Reshaping a minibinder against a STAS domain protein

A glycine, the only loop residue in an otherwise helical patch, marks the binding site on the target, a STAS domain-containing protein from Geodermatophilaceae. Around it lie hydrophobic side chains, several arginines and a pair of acids. All structures here are computed, and so is every verdict on whether binding rises, falls or holds.

The target sequence is MTTSISTAHGAPLGGIDLVDGEDGPVLRLRGEIDTAAVAAWDAAGTSLDRAPVAVDVSGTTFLDCRGLRLLVRATEATRRTGRLPELRRPSRSVRRLVDLTGAAPLFATVA

The 76-residue binder starts as SGRFAKYGEADLERFVEIYEGVSREELEELLEFAESFDLENLQFFAAVLRRLLEKLEGGEPTAEDVRRAFREVRNE

Co-folded model of the target and the binder:
């Protein structure tokens, strides 16, 4: 049983941020990527002029179709250049989600 | 001849492995995801999921349910 206590009256239990990587921007996911986390990312209006070359999900404890949709959209420009964005360190459940949705070919999965 | 003719038996067995036993609620969420994009491979996933949900009479899909849906879509 998980008690869904808002830490800031609706604040997300996880987050999405854009960090600098050696090879370009990396979209980093941490914690539970639920409706609140997606909404917070959208509200921040983060510019993706340089689309992420990778998505790091190593710190992610929950991801569903909603969050995955965000990841696919955020990395679209990278795919348009002919490069597969990396999906870094997916858990078993994230790998299952990627398979179930048909999104596996949209990423280069890295353990 | 169809737009999905490139999907063959290896793809069929992959779909069976993926969707056998998946709940209706989860299949509906997967369909919504696939429909969110205008990508050829996701349009195939969406078409198969639509057919599977349309024909599913109760419970979770069996391997035969998935095979039937896949083949019907591929042959359109």
């Amino acid at each position: 049983m998980t008690t869904s206590i808002s830490t800031a009256h609706g604040a997300p239990l996880g987050g999405i941020d854009l960090v600098d990587g050696e090879d370009g921007p990396v979209l980093r996911l941490r914690g539970e990527i639920d409706t609140a986390a997606v909404a917070a990312w959208d509200a921040a209006g983060t510019s993706l002029d340089r689309a992420p070359v990778a998505v790091d999900v190593s710190g992610t404890t929950f991801l569903d179709c909603r969050g995955l949709r965000l990841l696919v959209r955020a990395t679209e420009a990278t795919r348009r250049t002919g490069r597969l964005p990396e999906l870094r360190r997916p858990s078993r459940s994230v790998r299952r989600l990627v398979d179930l949705t048909g999104a596996a070919p949209l990423f280069a999965t890295v353990a | 001849s169809g737009r999905f003719a490139k999907y063959g038996e290896a793809d069929l067995e992959r779909f069976v492995e993926i969707y056998e036993g998946v709940s209706r609620e989860e299949l509906e969420e997967l369909l919504e995801f696939a429909e969110s994009f205008d990508l050829e491979n996701l349009q195939f996933f969406a078409a198969v999921l639509r057919r599977l949900l349309e024909k599913l009479e109760g419970g979770e899909p069996t391997a035969e349910d998935v095979r039937r849906a896949f083949r019907e879509v591929r042959n359109e």

Substitutions are always in the binder, and each variant is compared with the working design, the best so far. Residues named below with numbers under 60 are the binder's, and those from 65 upward are the target's.

What happens with Y19V and F45Q together? Tyr19, in the first helix, rests on Leu100 and hydrogen-bonds to its backbone, while Phe45, in the third, lies against Thr101 and Gly102. The variant ranks lower. Gln45 finds hydrogen bonds to the backbone of Leu100 and Thr101, but Val19 makes no lasting contact. The new bonds apparently cannot repay the loss of two aromatic rings, though the blame cannot be divided.

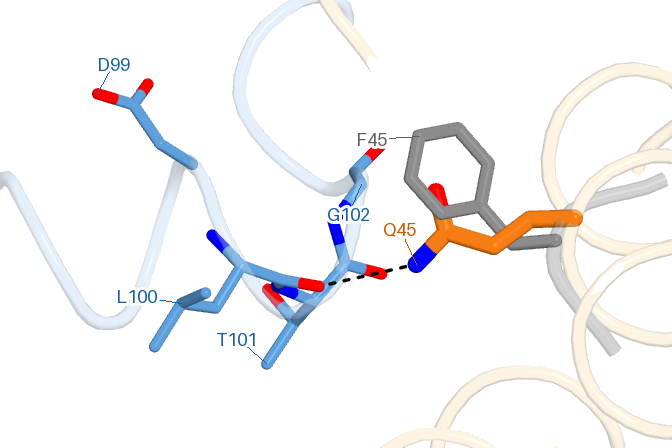
F45Q beside Leu100, Thr101 and Gly102, with the old side chain gray, the new one orange and target residues blue. In every panel, a dashed line is a polar contact in that particular model; the text goes by what most predictions agree on, which may be fewer bonds.

How does F37Y fare? Phe37, in the loop after the second helix, lies against Arg69, Val72 and Arg73. Adding a hydroxyl is predicted to impair binding severely. Tyr37 keeps Val72 and hydrogen-bonds to the Arg69 backbone, but no longer packs against either arginine. The Glu26 salt bridge to Arg96, the Phe33 contact with Cys65 and the Ser36 hydrogen bond to Arg69 also vanish, suggesting that accommodating the hydroxyl shifts the second helix.

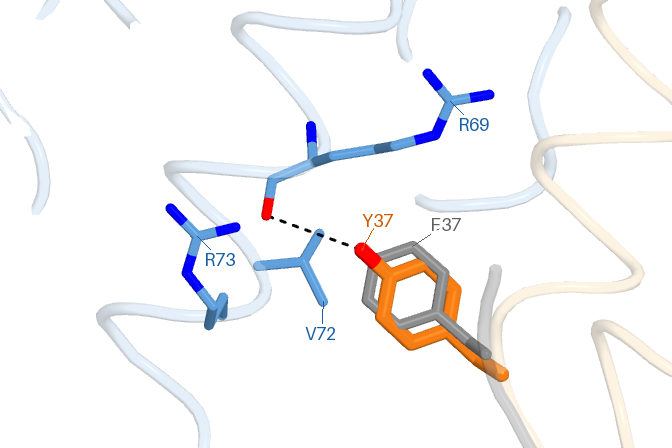
F37Y with Arg69, Val72 and Arg73.

What about I18N with F33V? Ile18 touches Asp99 and Leu100, and Phe33, in the second helix, nestles among Cys65, Leu68, Arg69, Thr101 and Ala103. This variant ranks far worse, and its position on the target cannot be modelled with confidence. Valine probably leaves much of the ring's space empty, although the polar Asn18 may contribute too.

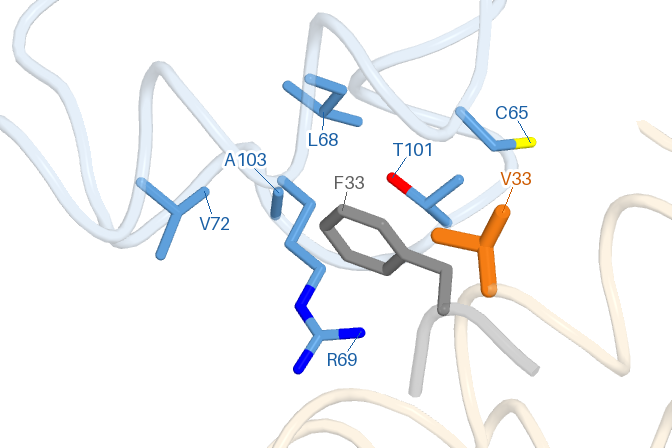
F33V among Cys65, Leu68, Arg69, Thr101 and Ala103.

What do E29Q and E57R do? Glu29, in the second helix, only grazes Cys65, and the loop residue Glu57 has no stable partner on the target. The pair is predicted to be neutral and is not kept. Gln29 still grazes Cys65 and Arg57 stays unengaged, so these charges probably lie too far out to matter.

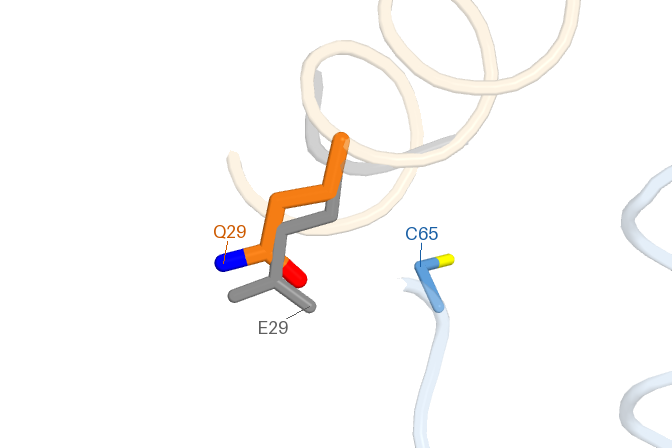
E29Q near Cys65.

And if E29Q is paired with N41H? Glu29 again offers just its faint touch on Cys65, while Asn41, in the third helix, hydrogen-bonds to the Gly102 backbone. The variant ranks higher and becomes the working design. His41 preserves the hydrogen bond and lays its ring against Pro105 and Leu106. Since Gln29 adds no contact, this extra packing is the likelier cause.

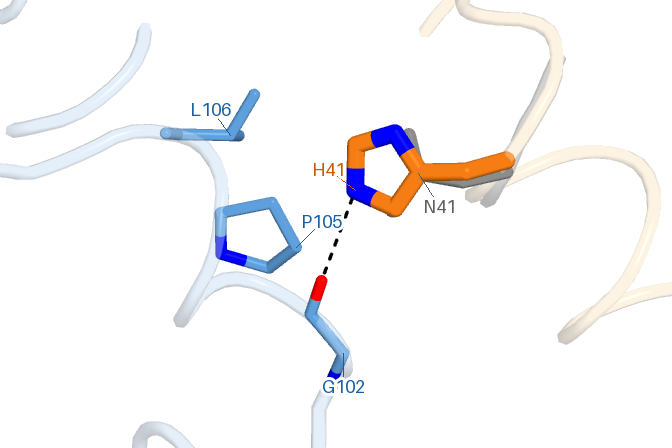
N41H with Gly102, Pro105 and Leu106.

How does L30M compare? Leu30, in the second helix, sits against Leu100 and Thr101. The substitution is predicted to be strongly deleterious. Met30 keeps both partners and reaches Cys65, and Phe33 gains Val72, so the contacts do not explain the drop. Leucine's compact, branched shape may simply fit better.

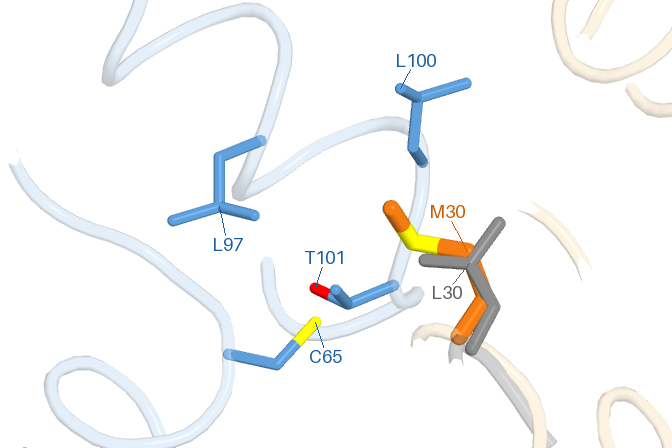
L30M with Cys65, Leu100 and Thr101.

What follows from L30Q with F45S? Leu30 covers Leu100 and Thr101, and Phe45 covers Thr101 and Gly102. The variant ranks much lower. Gln30 touches Cys65 and Leu100 but not Thr101, and Ser45 loses hold of the target. Tyr19 leaves Leu100, His41 trades Leu106 for Gly102, and Phe33 picks up Val72. Stripping two hydrophobic groups from around Thr101 plausibly unsettles the whole patch.

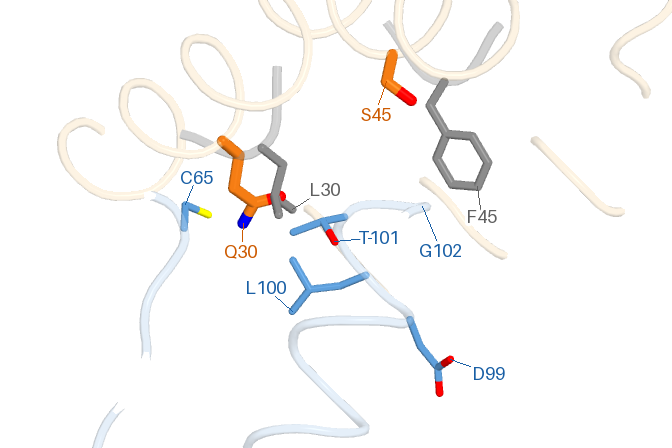
L30Q and F45S with Cys65, Leu100, Thr101 and Gly102.

What is the effect of F37M with L39Y? In the same loop, Phe37 contacts Arg69, Val72 and Arg73, while Leu39 reaches only Leu106. The pair is predicted to improve binding, and both are carried forward. Met37 retains Arg69 and Val72. Tyr39 spans Val72, Arg79 and Leu106 and hydrogen-bonds to Arg79. A ring with a polar tip seems suited to this place, where hydrophobic surface meets charge, though the pair alone cannot assign credit.

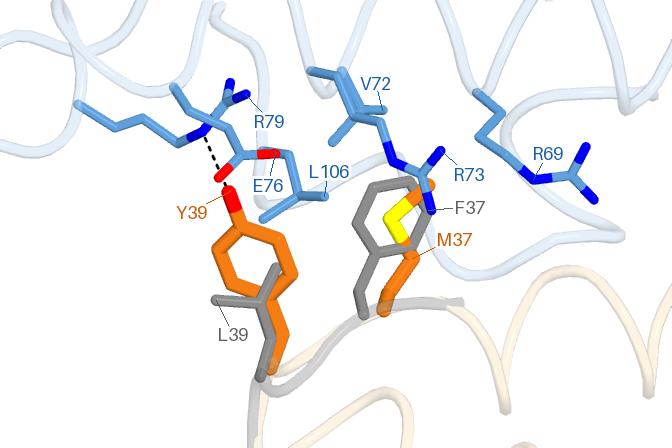
F37M and L39Y with Arg69, Val72, Arg79 and Leu106.

What does V22A do? Val22, in the loop after the first helix, just brushes Arg96 and Leu100. The variant ranks worse. Ala22 has no persistent contact, Ile18 loses Asp99, and Tyr19 loses both its packing and its hydrogen bond with Leu100. Valine may therefore help hold the first helix in position.

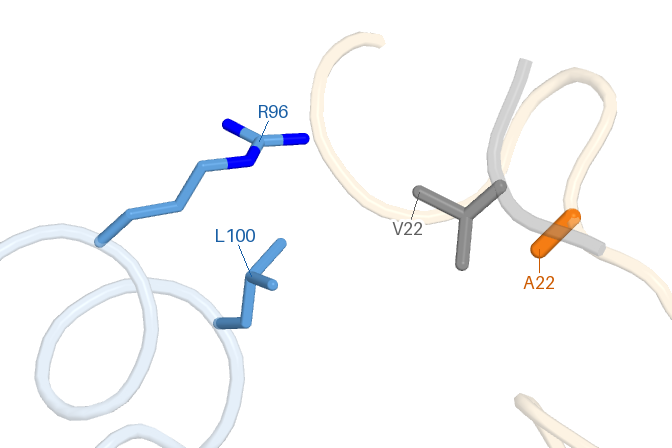
V22A near Arg96 and Leu100.

How do E32S and Y39E fare together? Glu32, in the second helix, hardly reaches Arg69, whereas Tyr39 engages Val72, Arg79 and Leu106. They are predicted to impair binding greatly. Ser32 drops out of contact. Glu39 keeps Leu106 and forms a salt bridge with Arg79, but gives up Val72 and sits close to Glu76. Repulsion and lost packing probably outweigh the bridge, with E32S possibly adding to the cost.

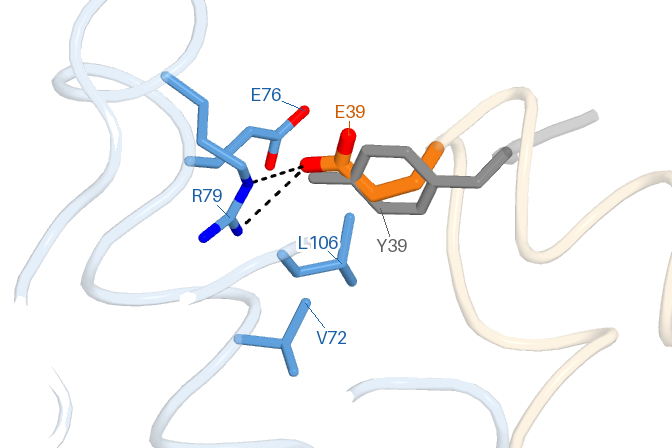
Y39E with Val72, Glu76, Arg79 and Leu106.

What about Y39M, where tyrosine again starts out touching Val72, Arg79 and Leu106? This variant ranks lower. Met39 holds only Leu106, and Phe45 slips off Thr101. Hydrophobic character alone seems insufficient without the ring's breadth and the hydroxyl's bond to Arg79.

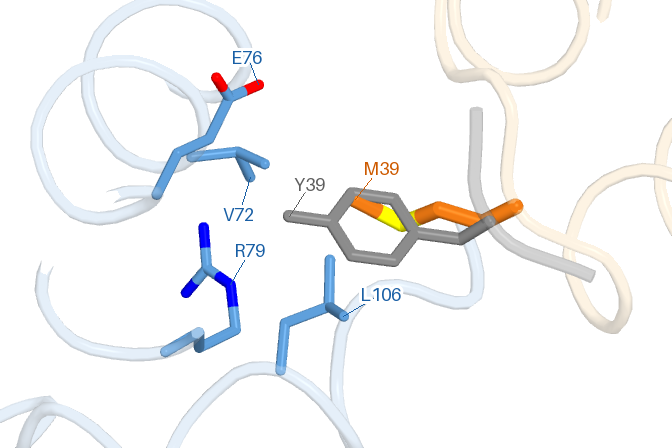
Y39M with Val72, Arg79 and Leu106.

What happens with A34Q? Ala34, in the second helix, makes no regular contact with the target. The substitution is predicted to be beneficial and joins the working design. Gln34 lies against Thr101 and hydrogen-bonds to its backbone, although Phe45 loses that residue. The longer side chain likely bridges a gap and brings an amide to an available backbone group.

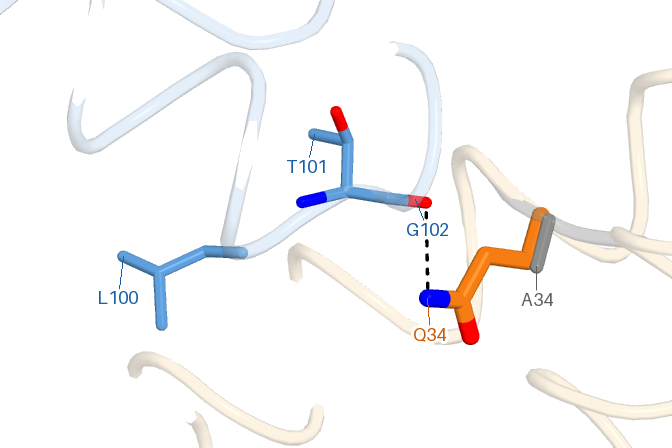
A34Q with Leu100, Thr101 and Gly102.

How does L42S compare? Leu42, in the third helix, rests on Gly102. The variant ranks far lower. Ser42 no longer holds the target, and Phe33 loses Ala103, Met37 loses Arg69 and His41 loses Leu106. Glycine has no side chain, so the binder presumably has to supply the bulk here, and that bulk may also brace its neighbors.

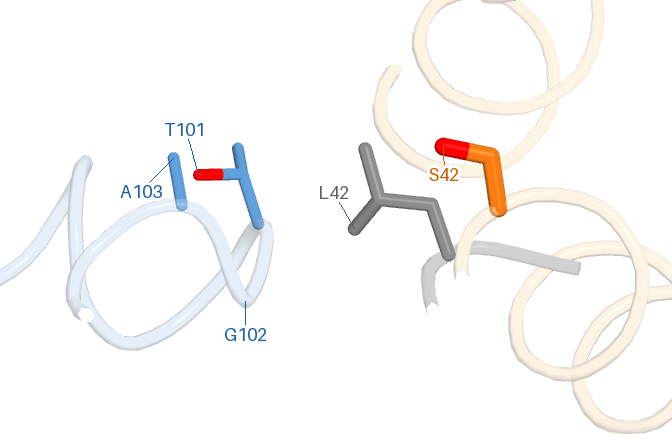
L42S with Thr101, Gly102 and Ala103.

What comes of Q34Y with M37V? Gln34 packs and hydrogen-bonds at Thr101, and Met37 lies on Arg69 and Val72. The combination is predicted to be highly deleterious. Tyr34 keeps the backbone bond without the packing, and Val37 scarcely reaches Val72. Glu32 gains a salt bridge to Arg69, Phe33 gains Val72 and Phe45 regains Thr101. However, Tyr19 leaves Leu100, and a salt bridge the working design has between Arg14 and Asp99 breaks. Valine may be too short, tyrosine too bulky, or both.

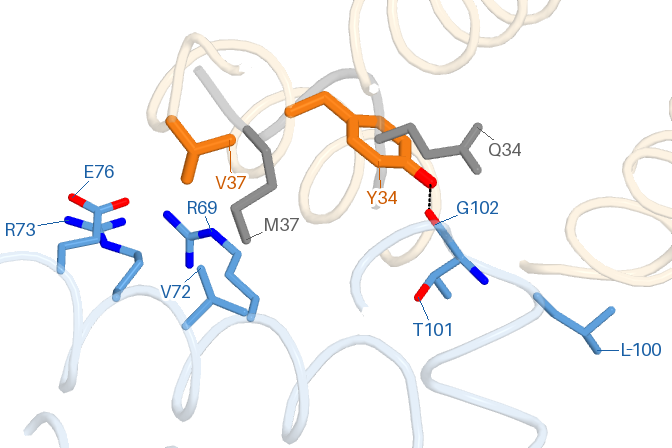
Q34Y and M37V with Arg69, Val72 and Thr101.

What if Y39L restores the starting residue, in place of the tyrosine on Val72, Arg79 and Leu106? The variant ranks worse. Leu39 reaches Leu106 alone, just as methionine does. This single substitution isolates the tyrosine's contribution and supports the idea that its wider reach matters.

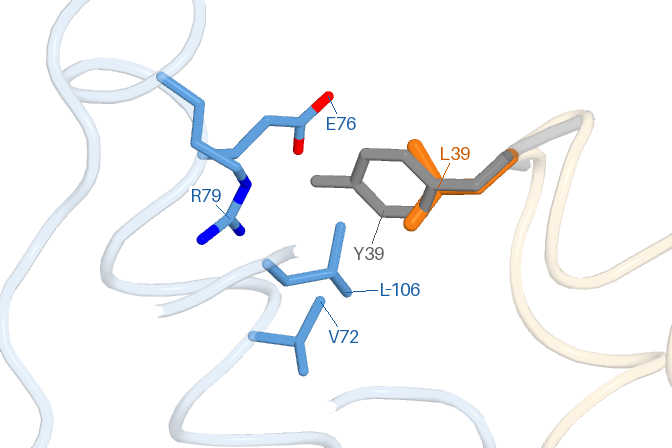
Y39L with Val72, Arg79 and Leu106.

How does F33Y fare? Phe33 is surrounded by Cys65, Leu68, Arg69, Thr101 and Ala103. The substitution is predicted to impair binding. Tyr33 keeps all of these except Ala103, while Gln34 gains a hydrogen bond to the Leu100 backbone. The hydroxyl finds no bonding partner on the target, so it probably costs more to bury than it returns.

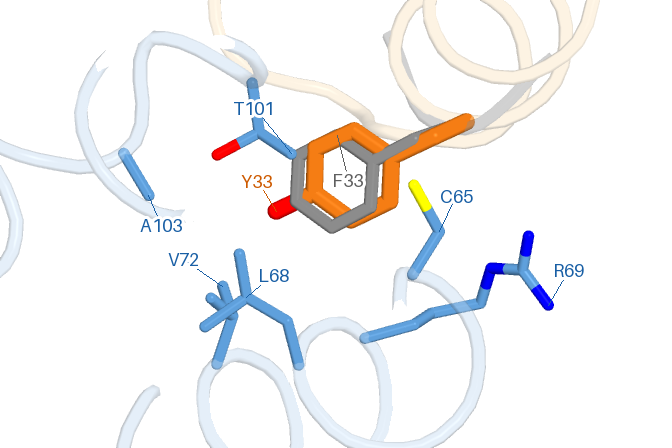
F33Y among Cys65, Leu68, Arg69, Thr101 and Ala103.

What do L30W and H41Y do together? Leu30 touches Leu100 and Thr101, and His41 bonds to the Gly102 backbone while resting on Pro105 and Leu106. The variant ranks lower. Both new rings keep those contacts, Tyr41 also packs against Gly102, and Phe33 gains Val72. Yet Arg14 parts from Asp99 and Tyr19 from Leu100. The added bulk may push the first helix away, though neither substitution is tested alone.

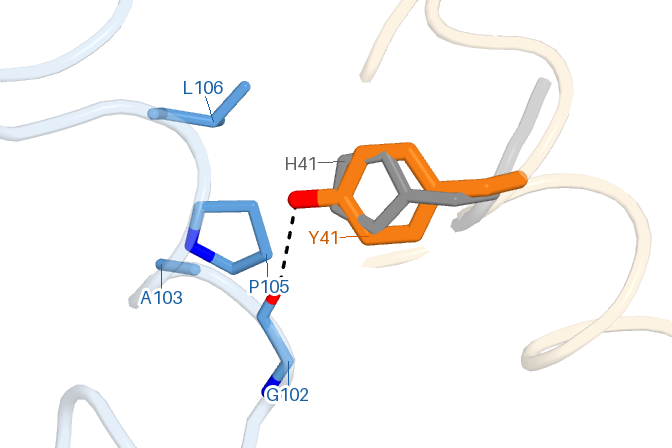
H41Y with Gly102, Pro105 and Leu106.

What about Q29E, which reverts a glutamine that only skims Cys65? It is predicted to be neutral, and the working design keeps Gln29. Glu29 skims Cys65 in the same way. This indifference points to N41H as the source of the gain when it arrived with E29Q.

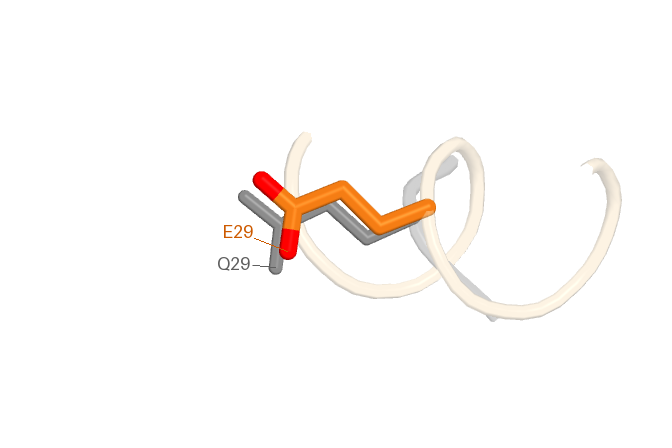
Q29E, with no target residue near enough to be drawn.

What results from E26V with L42D? Glu26, in the second helix, forms a salt bridge with Arg96, and Leu42 covers Gly102. The variant ranks much worse, and no reliable bound arrangement emerges. Valine cannot form the bridge, and aspartate would put a charge where leucine packs. The second change echoes L42S, but either could be responsible.

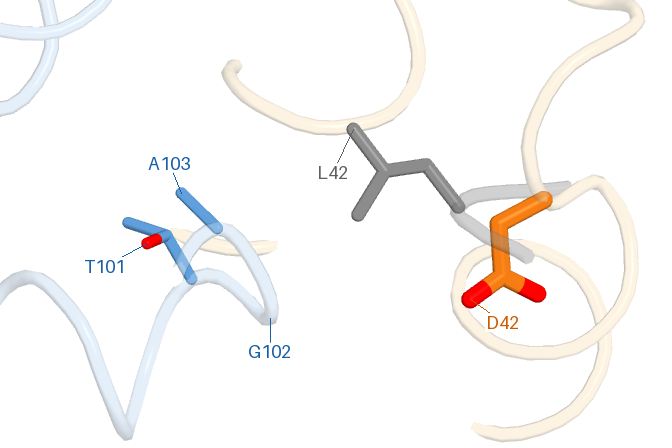
L42D with Thr101, Gly102 and Ala103, the variant overlaid on the working design's pose.

The best design carries E29Q, A34Q, F37M, L39Y and N41H. It ranks far higher than the start, and its interface is predicted with confidence.

Its sequence is SGRFAKYGEADLERFVEIYEGVSREELEQLLEFQESMDYEHLQFFAAVLRRLLEKLEGGEPTAEDVRRAFREVRNE

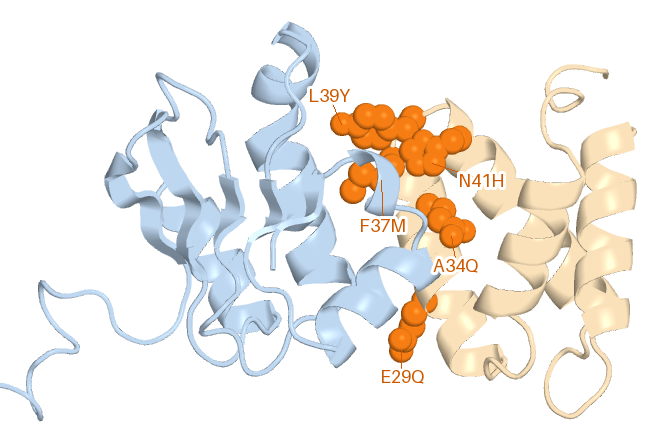
The final complex, with the target pale blue, the binder pale orange and side chains that differ from the start as orange spheres.

Against this target, the predictions favor a closely fitted hydrophobic center: phenylalanine at binder position 33 between Leu68 and Ala103, leucine at 30 on Leu100 and Thr101, and leucine at 42 over Gly102, with Phe45 alongside. Around it they favor side chains that both pack and hydrogen-bond, namely Gln34 at Thr101, His41 at Gly102 and Pro105, and Tyr39 reaching from Leu106 to Arg79. Position 37 accepts methionine or phenylalanine against Arg69 and Val72.

The best design also keeps Ile18 and Tyr19 on Leu100, apparently supported by Val22, and salt bridges from Arg14 to Asp99 and from Glu26 to Arg96, though those bridges are never tested alone. Position 29 takes glutamate or glutamine equally. The predictions disfavor a hydroxyl on the ring at 33 or 37, a small polar residue at 42, replacements for Leu30 and, less certainly, an acid at 39 beside Glu76.